The target is the flagellar hook-basal body complex protein FliE, from Proteinivoraceae.

Target sequence: MIERIGANLNLTQRQGTTTNNKGFGYYLQNALKEVNRLEKEADNLTKKLAAGENVDLHDVMIATEKANIALQLTVQVRNKAVEAYNEIMRMQV

Starting nanobody, numbered sequentially rather than by an antibody scheme: EVQLVESGGGLVQTGDSLRLSCAASGSQSVFYSLAWFRQAPGKQRELVARVRRRGFTVYADFAKVRFTISRDTAKQTVYLQMSSLRPEDTAVYYCAVDEGVRHYWGQGTQVTVSS

Structure prediction before any mutation:
Amino acid sequence: MIERIGANLNLTQRQGTTTNNKGFGYYLQNALKEVNRLEKEADNLTKKLAAGENVDLHDVMIATEKANIALQLTVQVRNKAVEAYNEIMRMQV
Amino acid sequence: EVQLVESGGGLVQTGDSLRLSCAASGSQSVFYSLAWFRQAPGKQRELVARVRRRGFTVYADFAKVRFTISRDTAKQTVYLQMSSLRPEDTAVYYCAVDEGVRHYWGQGTQVTVSS
């Protein structure tokens, strides 16, 4: 349902706008691309640490944590969407 | 809470092989990364090998030829196969894992390589 009144608080900031541009799969794919970028960053720091370069172990751990957090959040969002879909299908049976 | 217990260390001779194990206990999903570090007396802890989820593996230069890191996800265990051991490999070996936002260390297992 679209409301086209002068009240401004609402429609263009609502979640429904995603249907006109990109689907959930597009945003999930972009989130996974960001995970890959963070993993590559952590991998590069790990290579430098292993080569004895001037890289603090703490920095490697932080970069690894960022990549892991990003991956876990992305997976949890995907899993919640699947769970919600399955619940809807179960109710329709 | 993840807890890590290393085993398989001991006193061996130059040229011998050893297999270190690190058993994880506590609840969890699959670990994001697993690693072995070592610390010789009076020296800083150094990376030996690291493997992460989705297959990326890194070895320190001293380990690339002689050591192999592996994991058994079903047993939640990480291994370090060490071959052609030398006296300079004498150290306490620690396993480390990343799970969730937490980073965990084991207590260490002593490896001593005699001449």
């Amino acid at each position: 349902m679209i409301e086209r009144i002068g009240a401004n608080l609402n429609l263009t900031q609502r979640q429904g706008t995603t249907t006109n541009n990109k689907g959930f799969g597009y945003y999930l794919q972009n989130a996974l691309k960001e995970v890959n970028r963070l993993e590559k960053e952590a991998d590069n720091l790990t290579k430098k640490l292993a080569a004895g370069e001037n890289v603090d172990l703490h920095d490697v751990m932080i970069a690894t944590e960022k990549a892991n957090i990003a991956l876990q959040l992305t997976v949890q969002v995907r899993n919640k969407a699947v769970e919600a879909y399955n619940e809807i299908m179960r109710m329709q049976v | 809470e993840v807890q890590l217990v290393e085993s398989g260390g001991g006193l061996v001779q130059t040229g011998d092989s050893l297999r270190l194990s690190c058993a994880a206990s506590g609840s969890q999903s699959v670990f994001y990364s697993l690693a072995w570090f070592r610390q010789a007396p009076g020296k800083q802890r150094e990376l030996v090998a690291r493997v992460r989820r989705r297959g990326f593996t890194v070895y320190a230069d001293f380990a690339k030829v002689r050591f192999t890191i592996s994991r058994d996800t079903a047993k939640q265990t990480v291994y370090l196969q060490m071959s052609s051991l030398r006296p300079e490999d004498t150290a306490v070996y620690y396993c480390a894992v990343d799970e969730g936002v937490r980073h965990y260390w084991g207590q260490g297992t002593q490896v001593t390589v005699s001449s």

All structures and outcomes here are computed predictions, and none has been measured in the lab.

Problem: The binder's V101, in the CDR3 loop, rests against target I69. What happens when V101A trims it to a methyl group?

Solution: Predicted affinity is lower, and the model no longer places the binder with confidence. Alanine may be too short to cover the hydrophobic I69 side chain as valine does in the starting design.

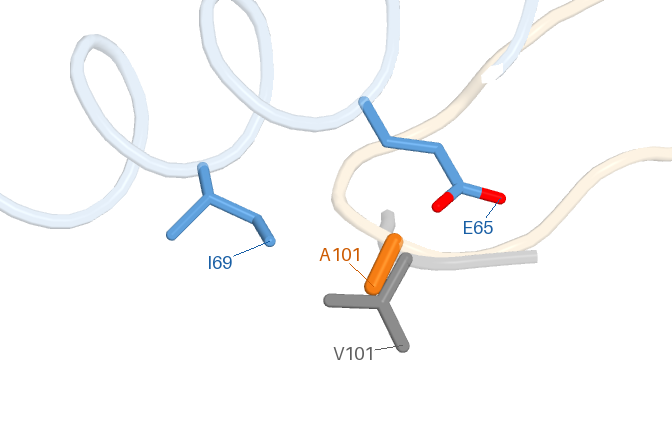
V101A near target E65 and I69, with the old side chain in gray, the new one in orange and target residues in blue. These views use one predicted model apiece and draw its polar contacts as dashes; some don't hold up in repeat predictions, and the text doesn't count them.

Problem: In CDR2, R54 forms a salt bridge with target E39 and a hydrogen bond to N36. In CDR3, the backbone of G100 hydrogen-bonds to target N68. How does R54Y+G100R fare?

Solution: The pair is predicted to diminish binding and yields no reliable pose. Tyrosine cannot supply the positive charge that suits E39, and arginine may crowd a place where glycine lets the backbone approach closely. Either could be responsible.

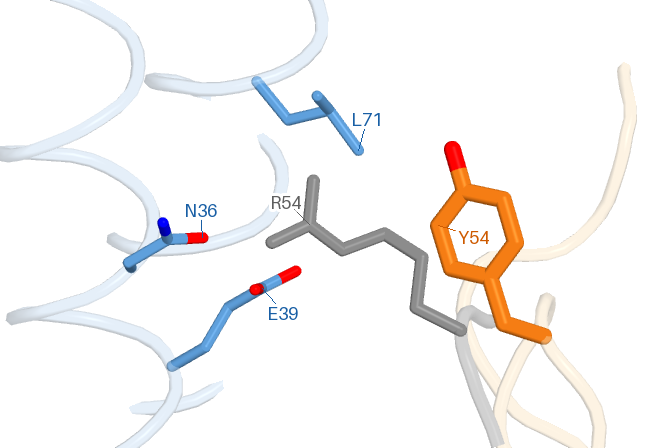
R54Y laid onto the earlier design's pose, beside target N36, E39 and L71.

Problem: R102 in CDR3 has no consistent contact with the target. Does R102S make a difference?

Solution: It is predicted to be deleterious, leaving the binder's position uncertain. Direct contacts do not explain this, though an effect on the loop's shape or charge is possible.

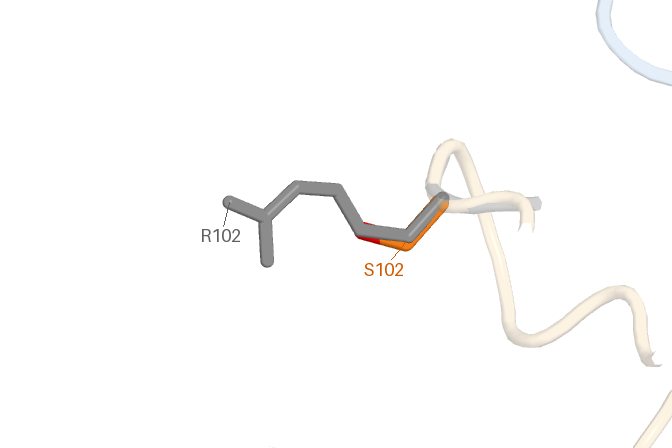
R102S, with no target residue close enough to draw.

Problem: Y59 in CDR2 grazes target A50, and E99 in CDR3 grazes target N68. What does Y59G+E99Q do?

Solution: The variant is less likely to bind, by the model, and has no convincing docked structure. Such faint contacts explain little. Replacing an aromatic ring with glycine might loosen the binder's own structure, but the two edits are not tested separately.

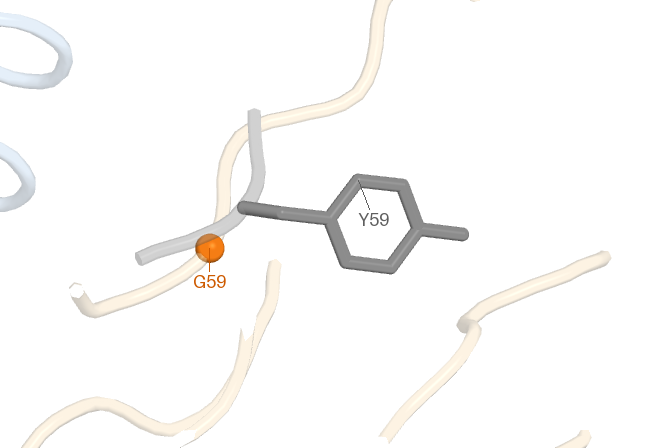
Y59G, with no target residue near enough to show.

Problem: R53 in CDR2 only brushes target L71, while D98 in CDR3 lies against target T64. What follows when R53I+D98N removes both charges?

Solution: Predicted affinity is much higher, and this becomes the best design so far. I53 packs against target L71, and N98 against target M61. Elsewhere, binder F37 reaches target L49 and binder R50 gains a salt bridge to target D43, while CDR3 gives up the G100 hydrogen bond and the V101 packing.

Isoleucine is a natural partner for a leucine, and a neutral amide may sit more comfortably than aspartate near the target's acidic E65. Both ideas are plausible, but the credit belongs to the pair, and both edits are carried forward.

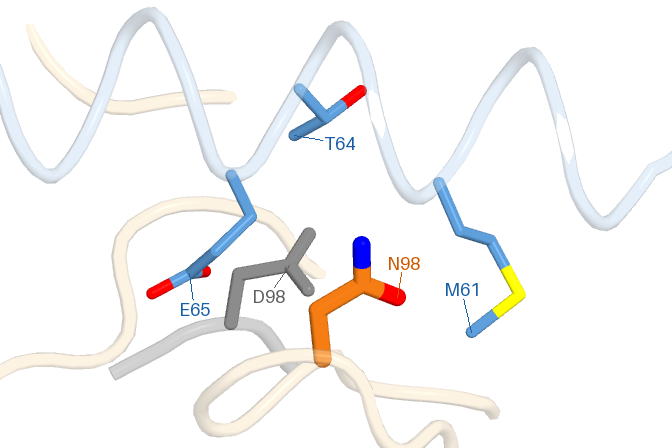
D98N among target M61, T64 and E65.

Problem: In this updated design, S33 in CDR1 lightly touches target T64, and R102 in CDR3 lightly touches target M61. What is the effect of S33R+R102E?

Solution: It is predicted to destabilize the complex severely, and no dependable pose emerges. Arginine may not fit in the space serine occupies, and reversing the charge at 102 could repel an already acidic target surface.

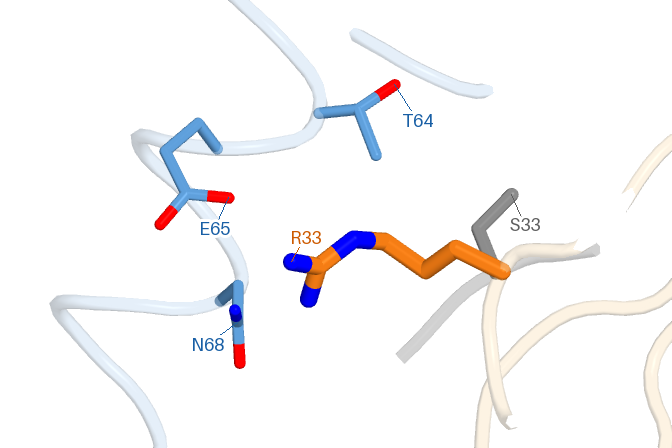
S33R overlaid on the earlier design's pose, with target T64, E65 and N68.

Problem: Binder S33 sits at the edge of target T64, and binder G100 now just reaches target E65. What if S33V+G100L makes both hydrophobic?

Solution: Predicted affinity is far lower, with no trustworthy placement of the binder. The neighboring target residues are largely polar, so extra hydrocarbon may cover them without offering hydrogen bonds. Losing glycine could also restrict how CDR3 bends.

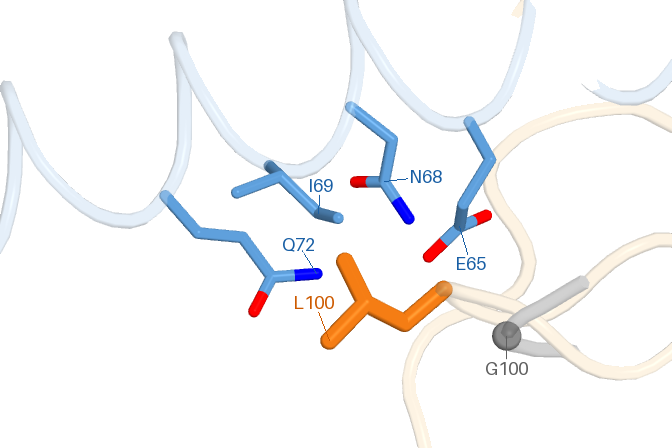
G100L laid onto the earlier design's pose, near target E65, N68, I69 and Q72.

Problem: G100H puts a polar ring on that same CDR3 glycine beside target E65, with no accompanying edit. How does the model respond?

Solution: The edit is predicted to be strongly deleterious, and the docking becomes uncertain. This time position 100 is isolated. Together with the arginine and leucine variants, it suggests that the loop needs glycine's small size or backbone freedom.

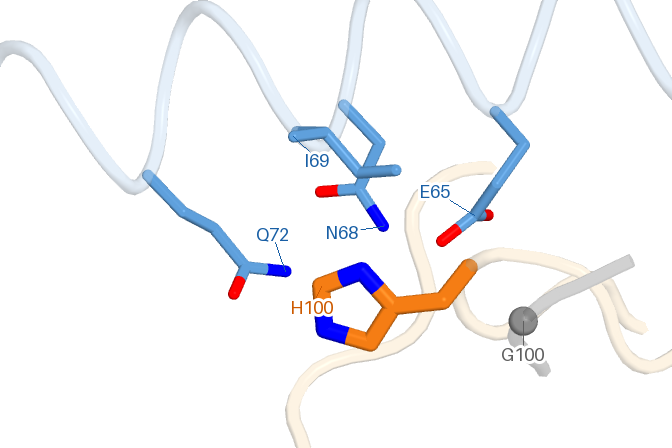
G100H on the earlier design's pose, with target E65, N68, I69 and Q72.

Problem: Y32 in CDR1 hydrogen-bonds to target E39 and lies across T64 and N68. Binder N98 leans on target M61. What comes of Y32L+N98H?

Solution: By the model, the variant is much less likely to bind, and its contacts cannot be read with confidence. Leucine lacks both the hydroxyl and the flat face of tyrosine, which is one likely cost. Histidine may also be awkwardly large at 98.

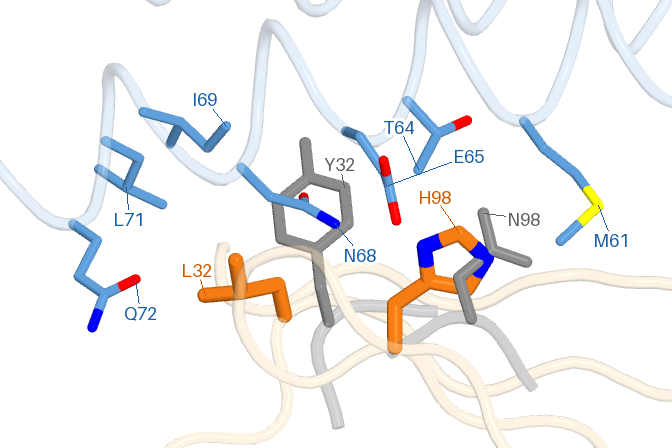
Y32L+N98H, with target residues including M61, T64, N68 and L71.

Problem: Binder I53 packs against target L71, and its neighbor R54 engages target N36 and E39. Where does I53A+R54Y lead?

Solution: It is predicted to diminish binding sharply, with no settled pose. Alanine offers L71 less surface, and tyrosine removes a charge partner for E39. Both variants containing R54Y fare poorly, which hints that the arginine matters, although each includes another edit.

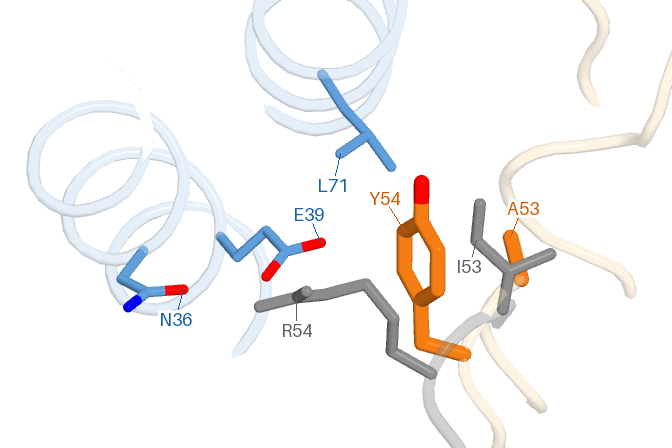
I53A+R54Y superposed on the earlier design's pose, beside target N36, E39 and L71.

Problem: R52 in CDR2 forms salt bridges with both E39 and D43 of the target, and binder N98 contacts target M61. What does R52K+N98S change?

Solution: The complex is predicted to be greatly destabilized, and the model finds no clear way to dock the binder. Lysine keeps the charge but lacks arginine's broad guanidinium group, which may be needed to span two carboxylates. Serine might also fall short of M61.

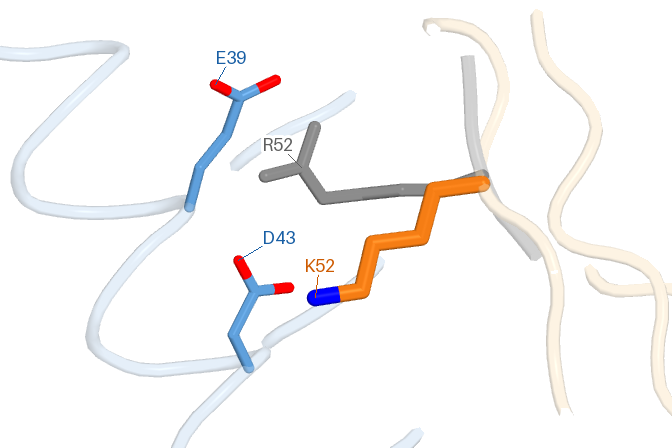
R52K laid onto the earlier design's pose, with target E39 and D43.

Problem: Binder I53 sits against target L71, while binder Y59 skims target A50. How does I53F+Y59E compare with the best design so far?

Solution: Its predicted affinity is much lower. F53 makes no lasting target contact, E59 still skims A50, and binder F37 loses target L49. Binder D61 gains a backbone hydrogen bond with target A50, and the original contacts of G100 and V101 in CDR3 return.

More contacts evidently need not mean a better prediction. Phenylalanine may be the wrong shape for the spot beside L71, or the binder may miss its tyrosine at 59.

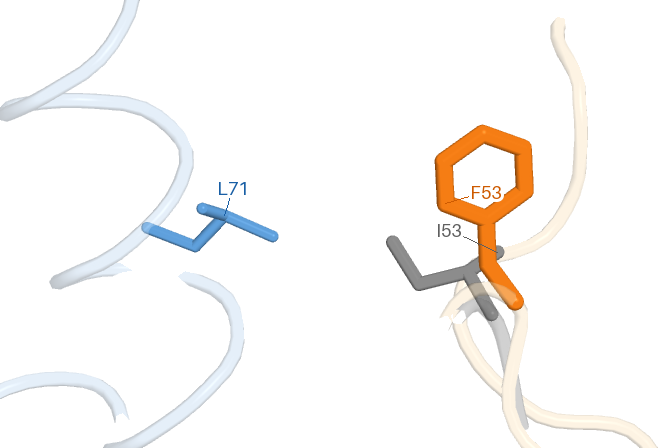
I53F beside target L71.

Problem: R50 in CDR2 pairs with target D43 and hydrogen-bonds to T46 and T64. Nearby, binder V58 rests on target T46 and K47. What happens with R50N+V58Y?

Solution: The combination is predicted to be highly deleterious and gives no credible pose. A short, neutral asparagine probably cannot reproduce the arginine's network, and tyrosine may overfill the valine's space.

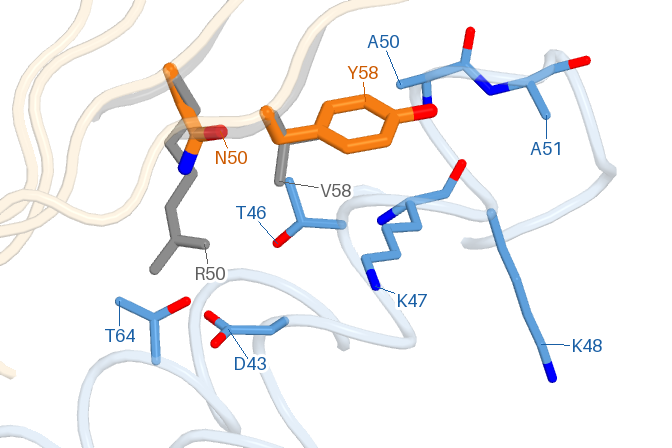
R50N+V58Y on the earlier design's pose, with target residues including D43, T46, K47 and T64.

Problem: In the best design so far, binder V101 has left target I69 and only grazes E65. What does V101A do in this setting?

Solution: The variant is far less likely to bind, by the model, and again lacks a well-defined pose. Lost packing against I69 cannot explain both results for this edit. Valine may instead help to hold CDR3 in shape.

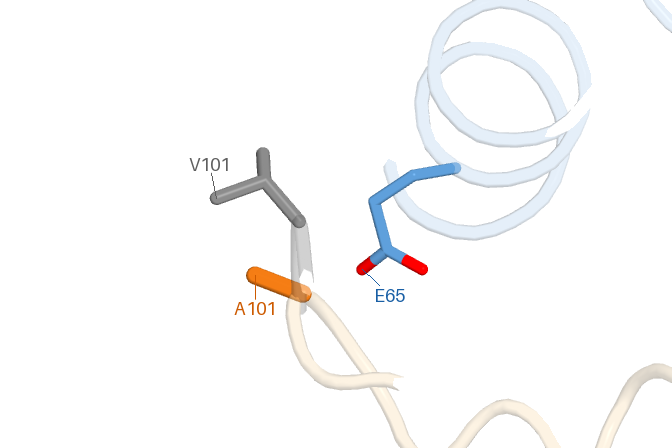
V101A overlaid on the earlier design's pose, near target E65.

Problem: Binder R54 bonds with target N36 and E39, and F56, also in CDR2, lies over target D43 and K47. What is the result of R54N+F56V?

Solution: The edits are predicted to diminish binding greatly, leaving the arrangement of the complex unresolved. Asparagine cannot form the salt bridge, and valine covers less surface than phenylalanine. Either loss could account for the drop.

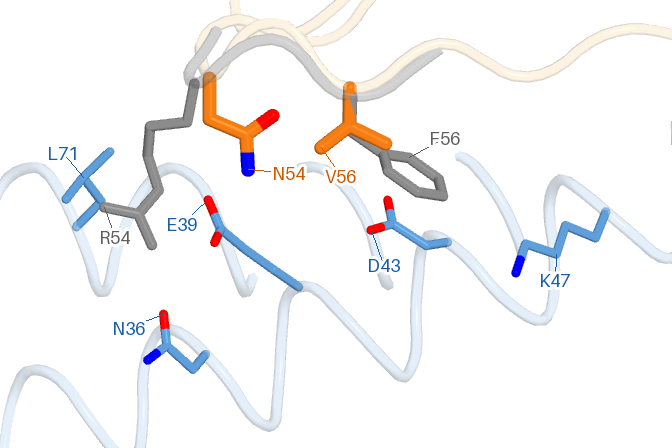
R54N+F56V on the earlier design's pose, with target N36, E39, D43, K47 and L71.

Problem: Binder V58 contacts target T46 and K47. What does one extra carbon, through V58I, do there?

Solution: It is predicted to boost binding, so V58I joins the best design so far. I58 keeps both contacts and also reaches target D43, although binder R50 loses its hydrogen bonds to target T46 and T64. Isoleucine probably fills the space against the carbon portions of these polar side chains a little better, without the bulk of the tyrosine tried earlier.

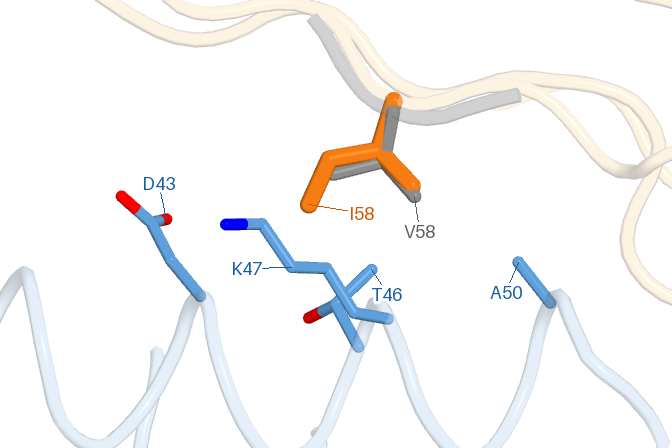
V58I with target D43, T46, K47 and A50.

Problem: Binder V101 now has no persistent target contact, and H103 in CDR3 packs against target M61. How does V101A+H103W turn out?

Solution: The pair is predicted to stabilize the complex, and both edits are kept. W103 spreads over target M61, T64 and E65 and hydrogen-bonds to the M61 backbone, while A101 brushes target E65 and I69. Binder N98 gains packing against target T64 and a hydrogen bond to N68. Binder F37 loses target L49, and binder I58 loses target D43.

Tryptophan's larger ring may anchor CDR3 well enough to make the valine dispensable. That would fit the two unfavorable predictions for V101A alone, but those come from earlier designs, and H103W is not tested by itself.

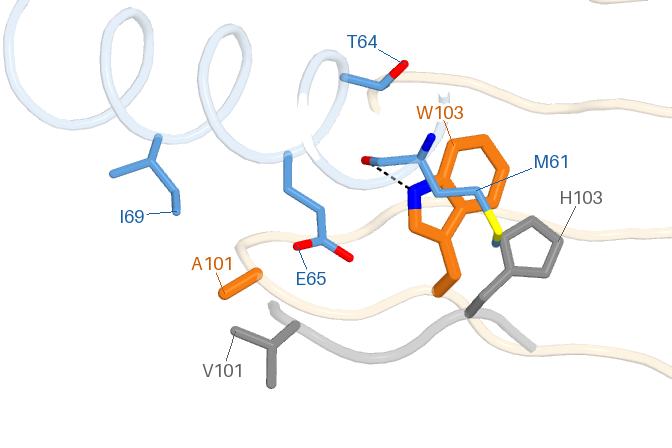
V101A+H103W among target M61, T64, E65 and I69.

Problem: S29 and V30 in CDR1 make no regular contact with the target. Does S29D+V30I shift the prediction?

Solution: It is predicted to be neutral and is not carried forward. Neither new residue engages the target, so the added charge and bulk probably lie outside the interface.

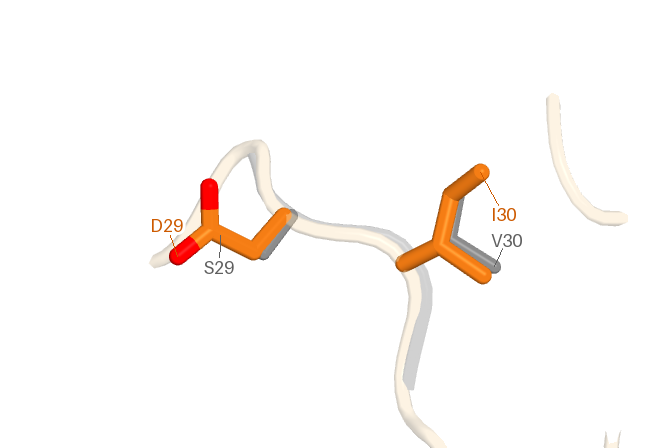
S29D+V30I, with no target residue within drawing range.

Problem: What about V30I alone, at the same noncontacting CDR1 position?

Solution: Predicted affinity is essentially unchanged, and the best design so far stays as it is. I30 again finds no stable partner on the target. This makes it unlikely that the paired edits hide large, opposing effects.

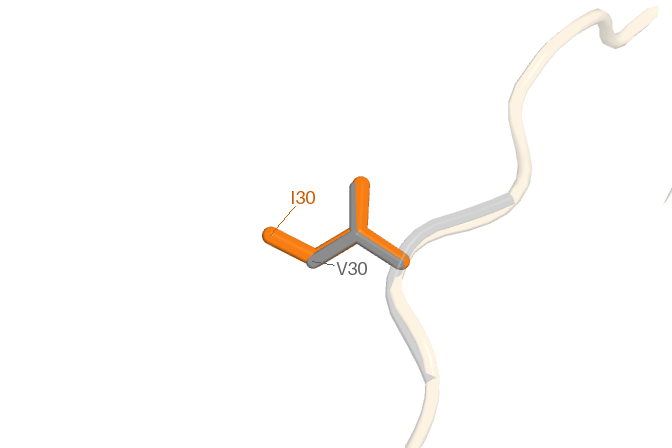
V30I, with no target residue close enough to appear.

The best design overall carries R53I+V58I+D98N+V101A+H103W. It has a confidently modelled interface and much higher predicted affinity than the starting nanobody.

Final sequence: EVQLVESGGGLVQTGDSLRLSCAASGSQSVFYSLAWFRQAPGKQRELVARVRIRGFTIYADFAKVRFTISRDTAKQTVYLQMSSLRPEDTAVYYCAVNEGARWYWGQGTQVTVSS

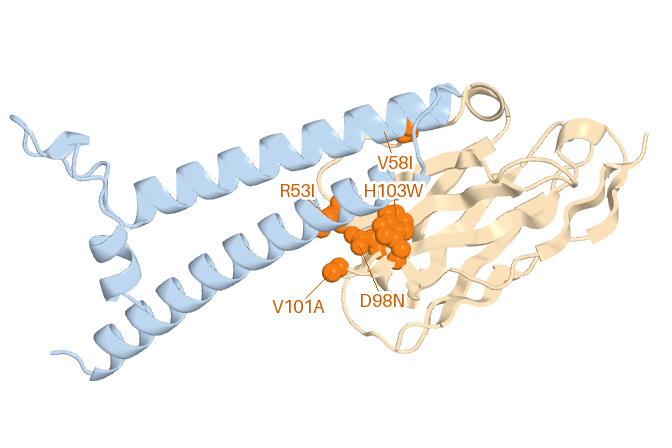
The whole final complex, with the target in pale blue, the binder in pale orange and side chains that differ from the start as orange spheres.

Against FliE, the predictions favor arginines at binder positions 50, 52 and 54, facing the target's acidic E39 and D43. They also favor tyrosine at 32, which hydrogen-bonds to target E39 and covers T64, A67, N68 and L71. Every variant replacing one of these is predicted to diminish binding, though always alongside a second edit.

Around that polar core, the model prefers well-fitted packing. Binder I58 meets target T46 and K47, W103 covers target M61, T64 and E65, and the framework's F37, L47 and W105 contact the target's hydrophobic L49, A50, L57 and M61. Isoleucine at 53 and a neutral asparagine at 98 are favored as a pair, although only N98 remains among the main final contacts.

The predictions argue against putting a large side chain at binder position 100, or trimming V101 without W103 alongside. Variants that enlarge S33 or replace F56, Y59 or R102 also fare poorly, mostly as paired edits, so a faint contact is no guarantee that a position is free to change. The edits tried at binder positions 29 and 30 are tolerated but bring no predicted gain.